User: The target is a UBN2 domain-containing protein from Sesamum, possibly a single domain of it.

Target sequence: MKEIYVVLDKHVRYTATKAFFGTKMIEGSSVQEHGIKMFSLIEKLEDLEIGLDNDTYINVILQFLPPSYDLFVVNCNMNGLEKPLHKLINILVKYEATTKKSAASALIGDASTSKAKDKGVRL

Starting minibinder: SGRRLLAARRDLRYVRRQKRRGRPMSPAQKEFGVFFAEFLLRNASPGERPDVRRTVREIKRLLAQ

Here is the predicted structure of the unmutated complex.
Amino acid sequence: MKEIYVVLDKHVRYTATKAFFGTKMIEGSSVQEHGIKMFSLIEKLEDLEIGLDNDTYINVILQFLPPSYDLFVVNCNMNGLEKPLHKLINILVKYEATTKKSAASALIGDASTSKAKDKGVRL
Amino acid sequence: SGRRLLAARRDLRYVRRQKRRGRPMSPAQKEFGVFFAEFLLRNASPGERPDVRRTVREIKRLLAQ
Repeated sequence: MKEIYVVLDKHVRYTATKAFFGTKMIEGSSVQEHGIKMFSLIEKLEDLEIGLDNDTYINVILQFLPPSYDLFVVNCNMNGLEKPLHKLINILVKYEATTKKSAASALIGDASTSKAKDKGVRL
Repeated sequence: SGRRLLAARRDLRYVRRQKRRGRPMSPAQKEFGVFFAEFLLRNASPGERPDVRRTVREIKRLLAQ
């Protein structure tokens, strides 16, 4: 009887780990939504008491990003980015926005959108 | 680009550090480690793949101890 429960525990853990590594960000999709999904899977792994540290999760999450993030991933690994896991999503969102802004600026001279609505302040 | 090789080398340093500090990895941590190592090799670019394979082999050897 106890051997059956040990086998079931290993199966649950294996299945959760396999699901984690089957979760990849599709090129062009929202990095915020992907990050939330990854954190949900990490919570399941922590409920199973895998007990990995923050740096391990960051190293793994960076590898799930699509090729458009290659420079970001290399830069993080070379510069030793040591951020709390929960801040990684914010950094990625900012990177995604910068990439979209650069691509938009490379198009046909997009309209200047710096129309500040500060009517009462001039310097 | 070498992004998989850099990640593999970082993971190898982590595994070696755990052994030096006398903190054995659990069966669950070893299983996760094997999944990650195989993920890195499967997704390695042709230019980095030989080095990634060598690094992954060492990671798996340490995890099996």

Reply: Every structure and binding effect discussed here is predicted by computation, not measured.

User: What does R4L/L40Y do to the binder?

Reply: It ranks far worse. Binder Arg4 hydrogen-bonds to target Gln63, and binder Leu40 rests against the same residue. Leucine cannot form arginine's side-chain bonds, and tyrosine needs more room, but the variant has no reliable pose to inspect.

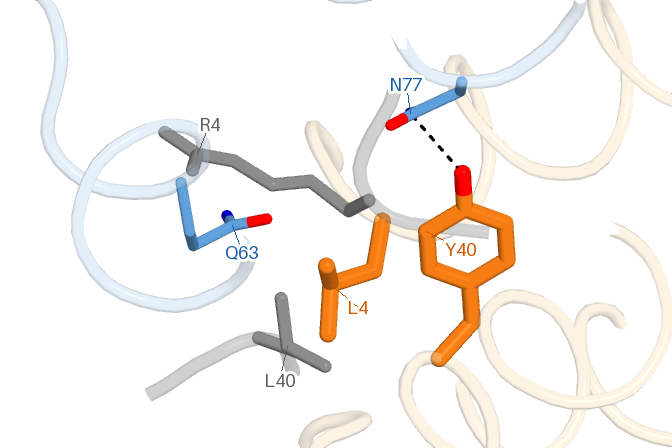
R4L/L40Y near target Gln63 and Asn77, with old side chains gray, new ones orange and target residues blue. In every panel, a dashed line is a polar contact in that particular model; the discussion ignores those that don't recur across predictions.

User: And R3F/F32M?

Reply: This pair is computed to be strongly unfavorable, with no trustworthy placement. Binder Arg3 bonds to the target backbone and Asp70, while binder Phe32 sits among target Phe20, Phe21, Leu52 and Val60. Either mutation could be responsible.

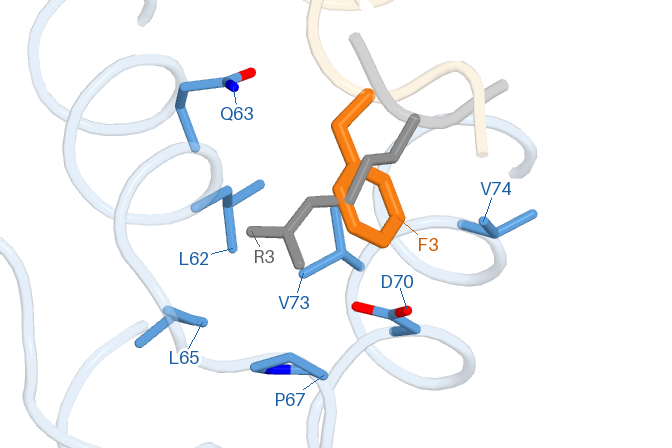
R3F beside target Leu62, Gln63, Leu65 and Asp70.

User: What about F32M/F39P?

Reply: It is predicted to bind far more weakly, and its pose is uncertain. Binder Phe39 covers target Phe21, Lys24, Gln63 and Phe64. Proline removes that aromatic ring and may distort the binder's second helix.

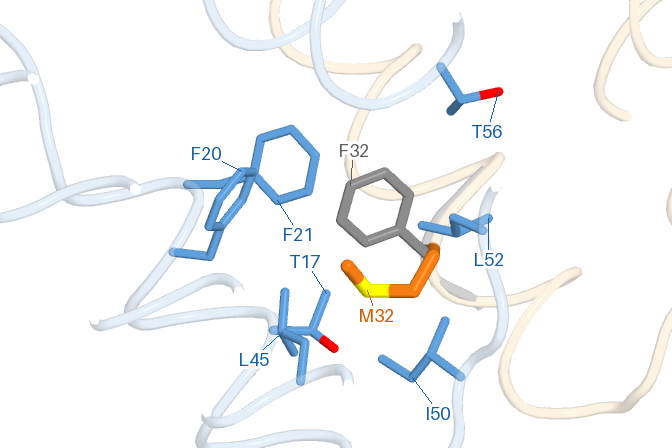
F32M overlaid on the earlier pose, near target Phe20, Phe21 and Leu52.

User: How does E31D/F36H fare?

Reply: It ranks worse. The shorter binder Asp31 loses contact with target Tyr14. Histidine at 36 keeps target Phe21 and Val60 but gives up Asn59 and Gln63, suggesting that a smaller, more polar ring fills this site less well.

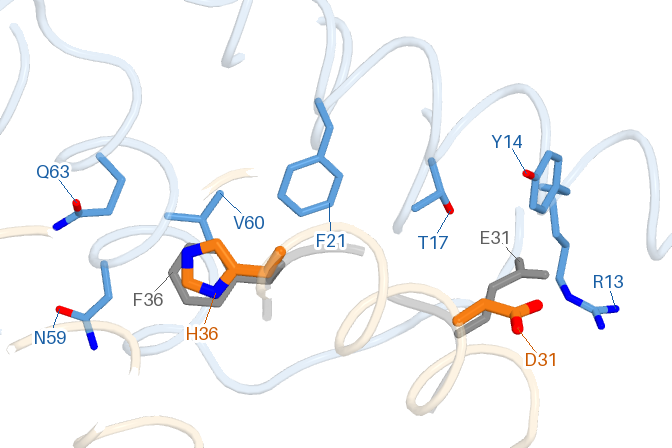
E31D/F36H with target Tyr14, Phe21 and Val60.

User: What happens with A7S/Y14N?

Reply: It is expected to enhance affinity and becomes the working design. On the binder's first helix, Ser7 keeps alanine's backbone bond to target Asn59 and adds hydroxyl bonds to Asn59 and Gln63. Binder Asn14 hydrogen-bonds to target Asp53 and Thr56, which tyrosine only grazes, and binder Arg10 gains a salt bridge to target Asp55. Compact polar groups seem to suit this polar surface, though neither mutation is tested alone.

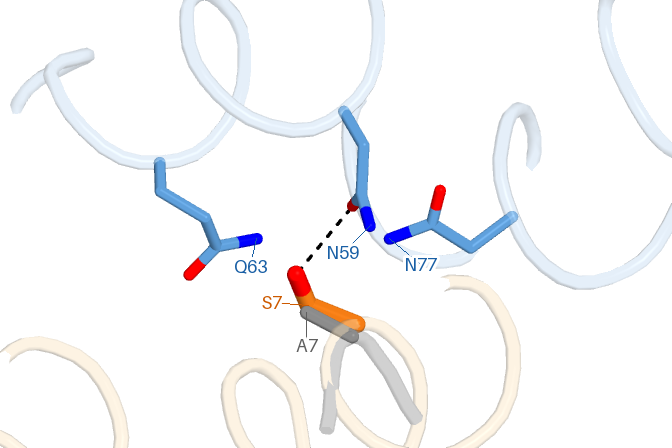
A7S beside target Asn59, Gln63 and Asn77.

User: And R13E/L40K?

Reply: A much weaker binder is expected, with no dependable pose. Binder Arg13 only brushes target Asn77, and binder Leu40 leans on target Gln63. Reversing one charge and adding another may be costly, but these sparse contacts do not explain the drop.

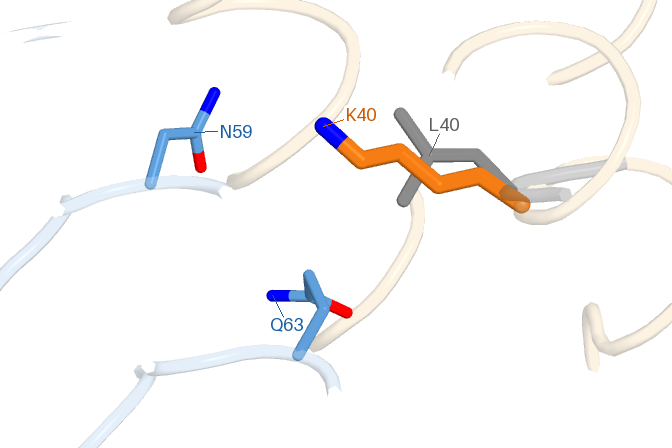
L40K overlaid on the earlier pose, near target Asn59 and Gln63.

User: What does S7R/F36I do?

Reply: It ranks far worse and cannot be placed reliably. Arginine may be too large for serine's spot against target Asn59 and Gln63, while isoleucine lacks the flat ring that binder Phe36 lays against target Phe21 and Val60.

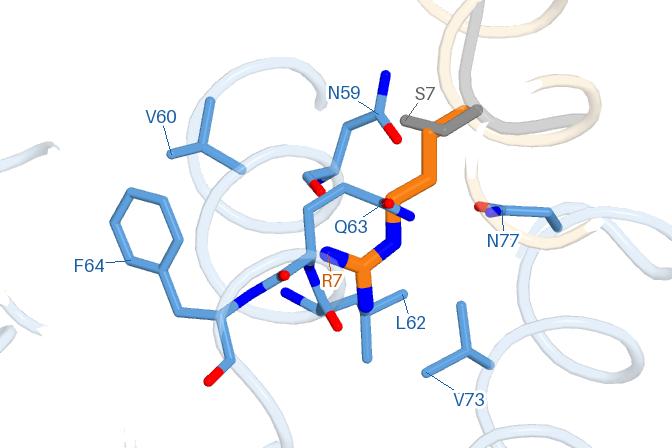
S7R overlaid on the earlier pose, among target Asn59, Leu62 and Gln63.

User: How about S7A/F39L?

Reply: It is expected to reduce affinity sharply, leaving the pose unresolved. Alanine removes the hydroxyl bonded to target Asn59 and Gln63, and leucine replaces the ring against target Phe21, Lys24 and Phe64. The starting binder tolerates Ala7, which casts suspicion on F39L or the combination.

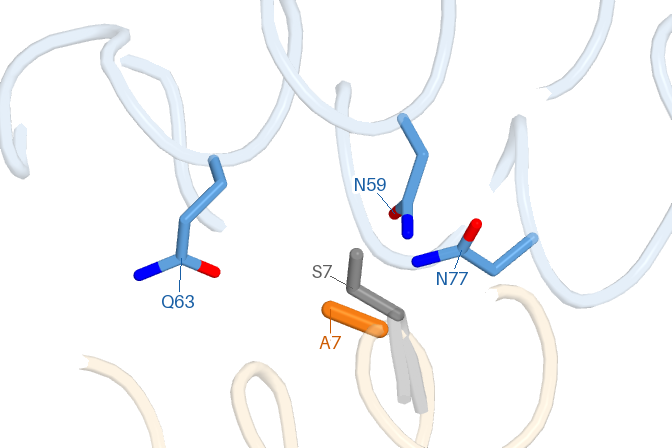
S7A near target Asn59, Gln63 and Asn77.

User: And L6Y/F36M?

Reply: This trial is computed to be very unfavorable, without a credible pose. Binder Leu6 touches target Val74 and Met78, a nonpolar patch where tyrosine may fit poorly. Flexible methionine may also be a poor substitute for the ring against target Phe21 and Val60.

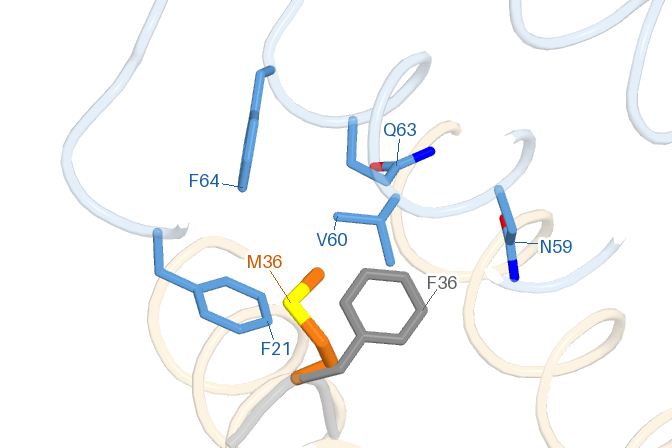
F36M overlaid on the earlier pose, near target Phe21, Val60 and Gln63.

User: What comes of L6I/S7N?

Reply: It is predicted to bind much more weakly, and its new contacts are uncertain. Isoleucine changes the branching beside target Val74 and Met78, and asparagine adds bulk beside target Asn59. Shape may matter even where polarity is preserved.

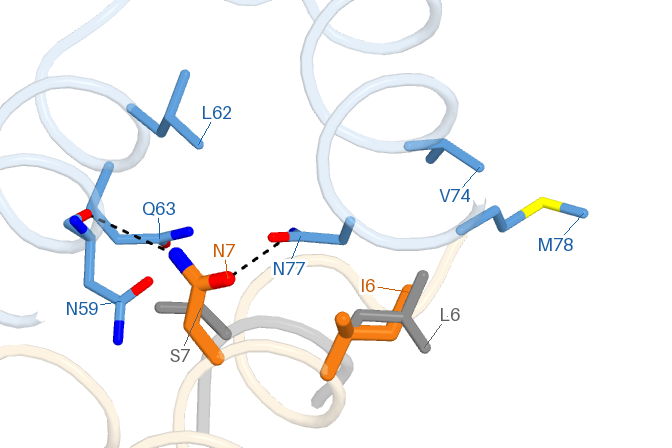
L6I/S7N with target Asn59, Gln63, Val74 and Met78.

User: What about R10E/F39W?

Reply: It ranks worse. Binder Arg10 links target Asp55, Asn77 and the Leu81 backbone, whereas glutamate only touches target Asn59 and is plausibly repelled by Asp55. Binder Asn14 also loses its hydrogen bonds. Tryptophan retains phenylalanine's contacts, so the charge reversal looks the likelier cause.

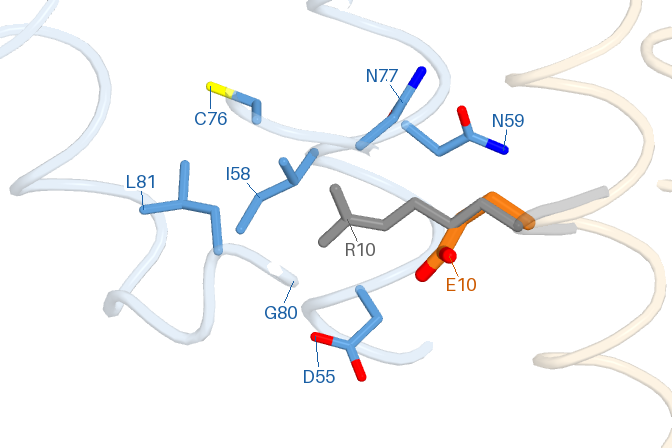
R10E among target Asp55, Asn59, Asn77 and Leu81.

User: And D11Q/F35I?

Reply: It ranks better and becomes the working design. Binder Gln11 grazes target Asn59 as aspartate does, and binder Ile35 keeps target Tyr14, Thr17 and Phe21. The contacts explain little, although binder Arg10 now also rests against target Asp55. Removing a negative charge near that acidic region may help.

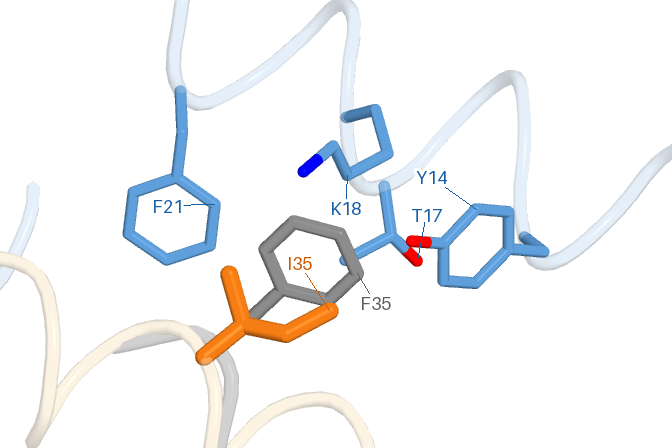
F35I beside target Tyr14, Thr17 and Phe21.

User: How does R3L/N14Y do?

Reply: A weaker binder is expected. Binder Leu3 still touches target Asp70 and Val73 but loses arginine's salt bridge and most of its bonds to the backbone. Binder Tyr14 lies against target Asp53 without asparagine's hydrogen bonds. Either polar loss could contribute.

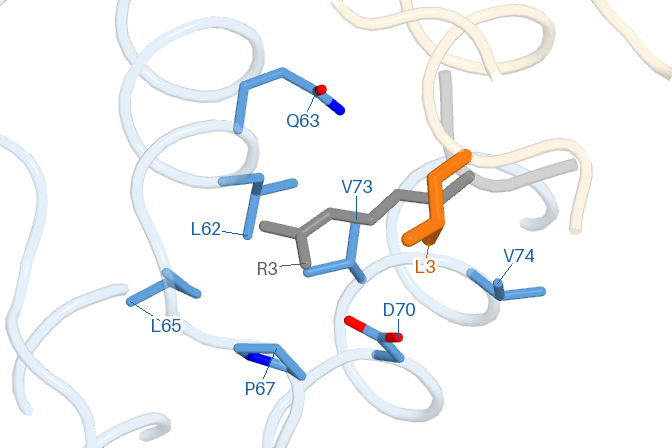
R3L near target Gln63, Asp70 and Val73.

User: And R10N/L40M?

Reply: It is computed to be strongly unfavorable. Binder Asn10 bonds to target Asn77 but no longer reaches Asp55 or Leu81, and binder Met40 loses leucine's contact with target Gln63. The hydrogen bonds of binder Asn14 vanish again, suggesting that the long arginine helps seat the first helix.

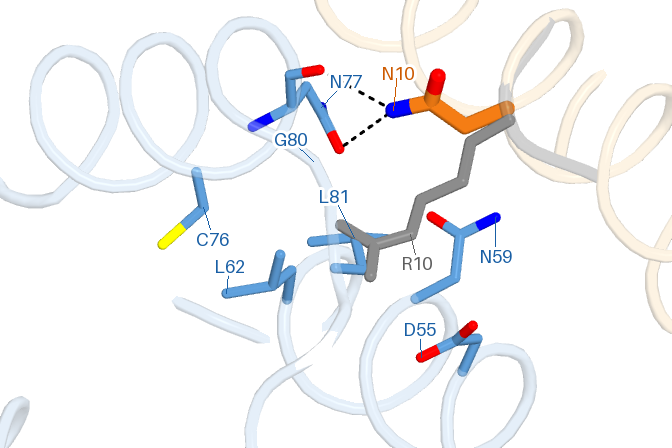
R10N with target Asp55, Asn77 and Leu81.

User: What does R3S/F32M do?

Reply: It is predicted to bind more tightly and becomes the working design. Binder Ser3 gives up arginine's bonds and only skims the target. Binder Met32 keeps target Thr17, Phe21, Leu45 and Leu52 but loses Phe20 and Val60. Elsewhere, binder Arg10 loses its salt bridge, while binder Gln11 gains hydrogen bonds to target Thr56 and Asn59, which may compensate. F32M also appears in two poorly ranked pairs, so those outcomes probably reflect its partners or the surrounding sequence.

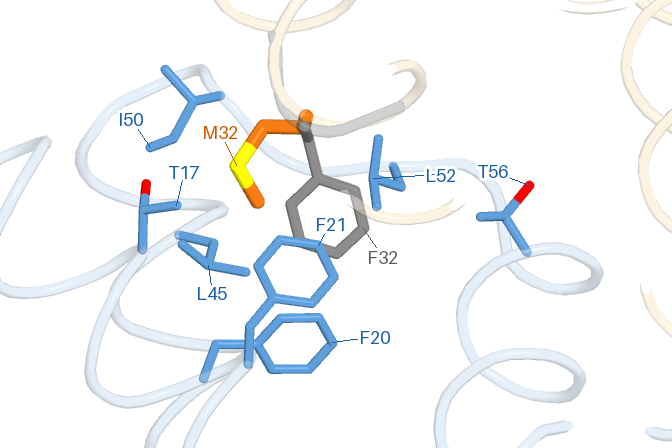
F32M among target Thr17, Phe21, Leu45 and Leu52.

User: What about L6Y/D51E?

Reply: It ranks far worse. Binder Tyr6 keeps target Met78 but trades Val74 for Asn77. Position 51, on the binder's third helix, makes no lasting target contact either way. A poorer fit at 6 is plausible, though so small a contact change hardly explains the drop.

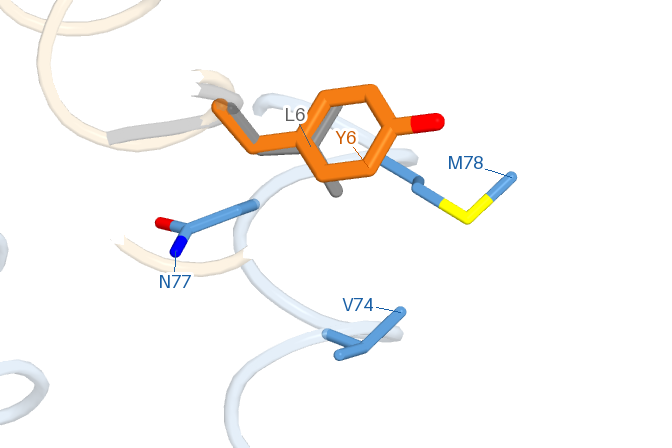
L6Y beside target Val74, Asn77 and Met78.

User: And S7K/N14D?

Reply: This pair is expected to reduce affinity greatly, and no reliable pose emerges. Lysine may crowd serine's site at target Asn59 and Gln63. Binder Asn14 now bonds to the backbone of target Asp55, so aspartate there could bring like charges together.

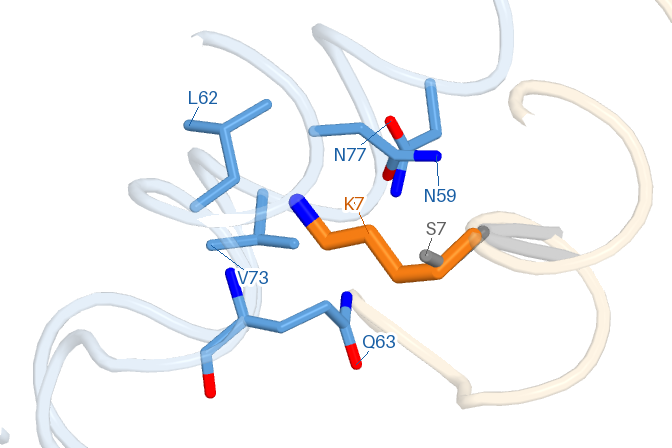
S7K overlaid on the earlier pose, near target Asn59 and Gln63.

User: How does S3V/L6I fare?

Reply: It is computed to be unfavorable. Binder Val3 gains contact with target Asp70 and a backbone bond to Gln63, while binder Ile6 exchanges target Val74 for Asn77. The salt bridge to target Asp55 passes from binder Arg17 to Arg10. Losing Val74 echoes L6Y, hinting that leucine fits that patch better.

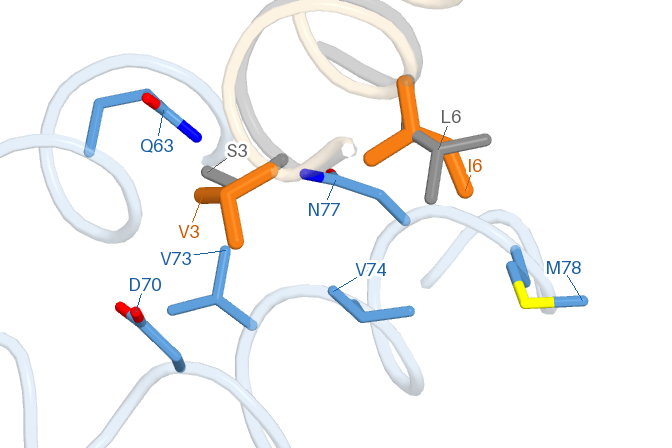
S3V/L6I with target Gln63, Asp70, Val74 and Met78.

User: And F36Y/F39Y?

Reply: It is predicted to bind far more weakly, with no dependable placement. Binder Phe36 contacts target Phe21, Asn59, Val60 and Gln63, and binder Phe39 meets target Phe64. Added hydroxyls may be hard to accommodate on this largely nonpolar patch.

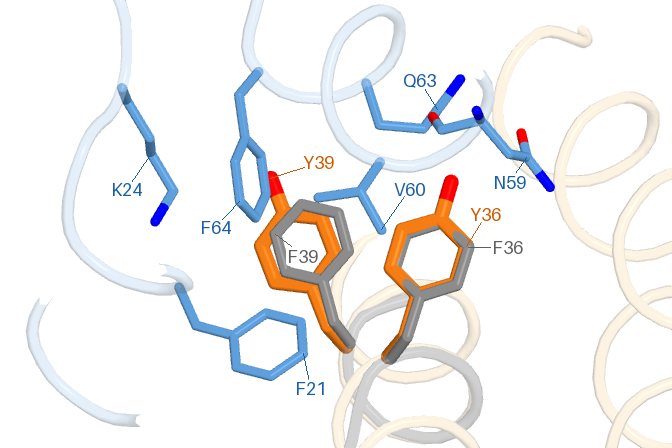
F36Y/F39Y overlaid on the earlier pose, near target Phe21, Val60 and Phe64.

User: Which design ranks best overall?

Reply: The working design carrying R3S/A7S/D11Q/Y14N/F32M/F35I, which ranks far better than the start and has a confidently predicted interface.

Final sequence: SGSRLLSARRQLRNVRRQKRRGRPMSPAQKEMGVIFAEFLLRNASPGERPDVRRTVREIKRLLAQ

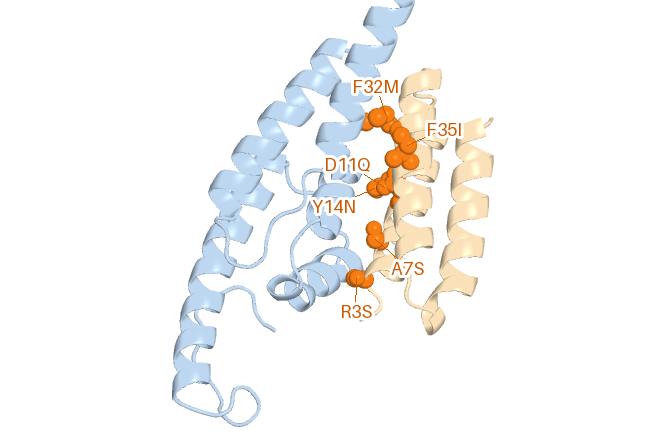
The final complex, with the target pale blue, the binder pale orange and mutated side chains as orange spheres.

User: What does this target want from a binder?

Reply: The predictions favor a mostly polar face on the first helix. Binder Arg4 bonds to target Gln63, a small Ser7 to target Asn59, and the neutral amides Gln11 and Asn14 to the target's Asp55, Thr56 and Asn59 region. Binder Arg10 reaches target Asn77 and nearby backbone, while binder Arg17 pairs with target Asp55 and Glu82. Binder Leu6 adds nonpolar contact with target Val74 and Met78, and position 3 need not be arginine.

On the second helix they favor hydrophobic side chains: binder Met32, Ile35 and Phe36 around target Phe21, Phe39 against target Phe64, and Leu40 against target Gln63.

They disfavor bulk at binder position 7, negative charge at 10 or 14, and the tested replacements of Leu6, Phe36, Phe39 and Leu40. Because every trial pairs two mutations, these preferences for individual positions remain inferences.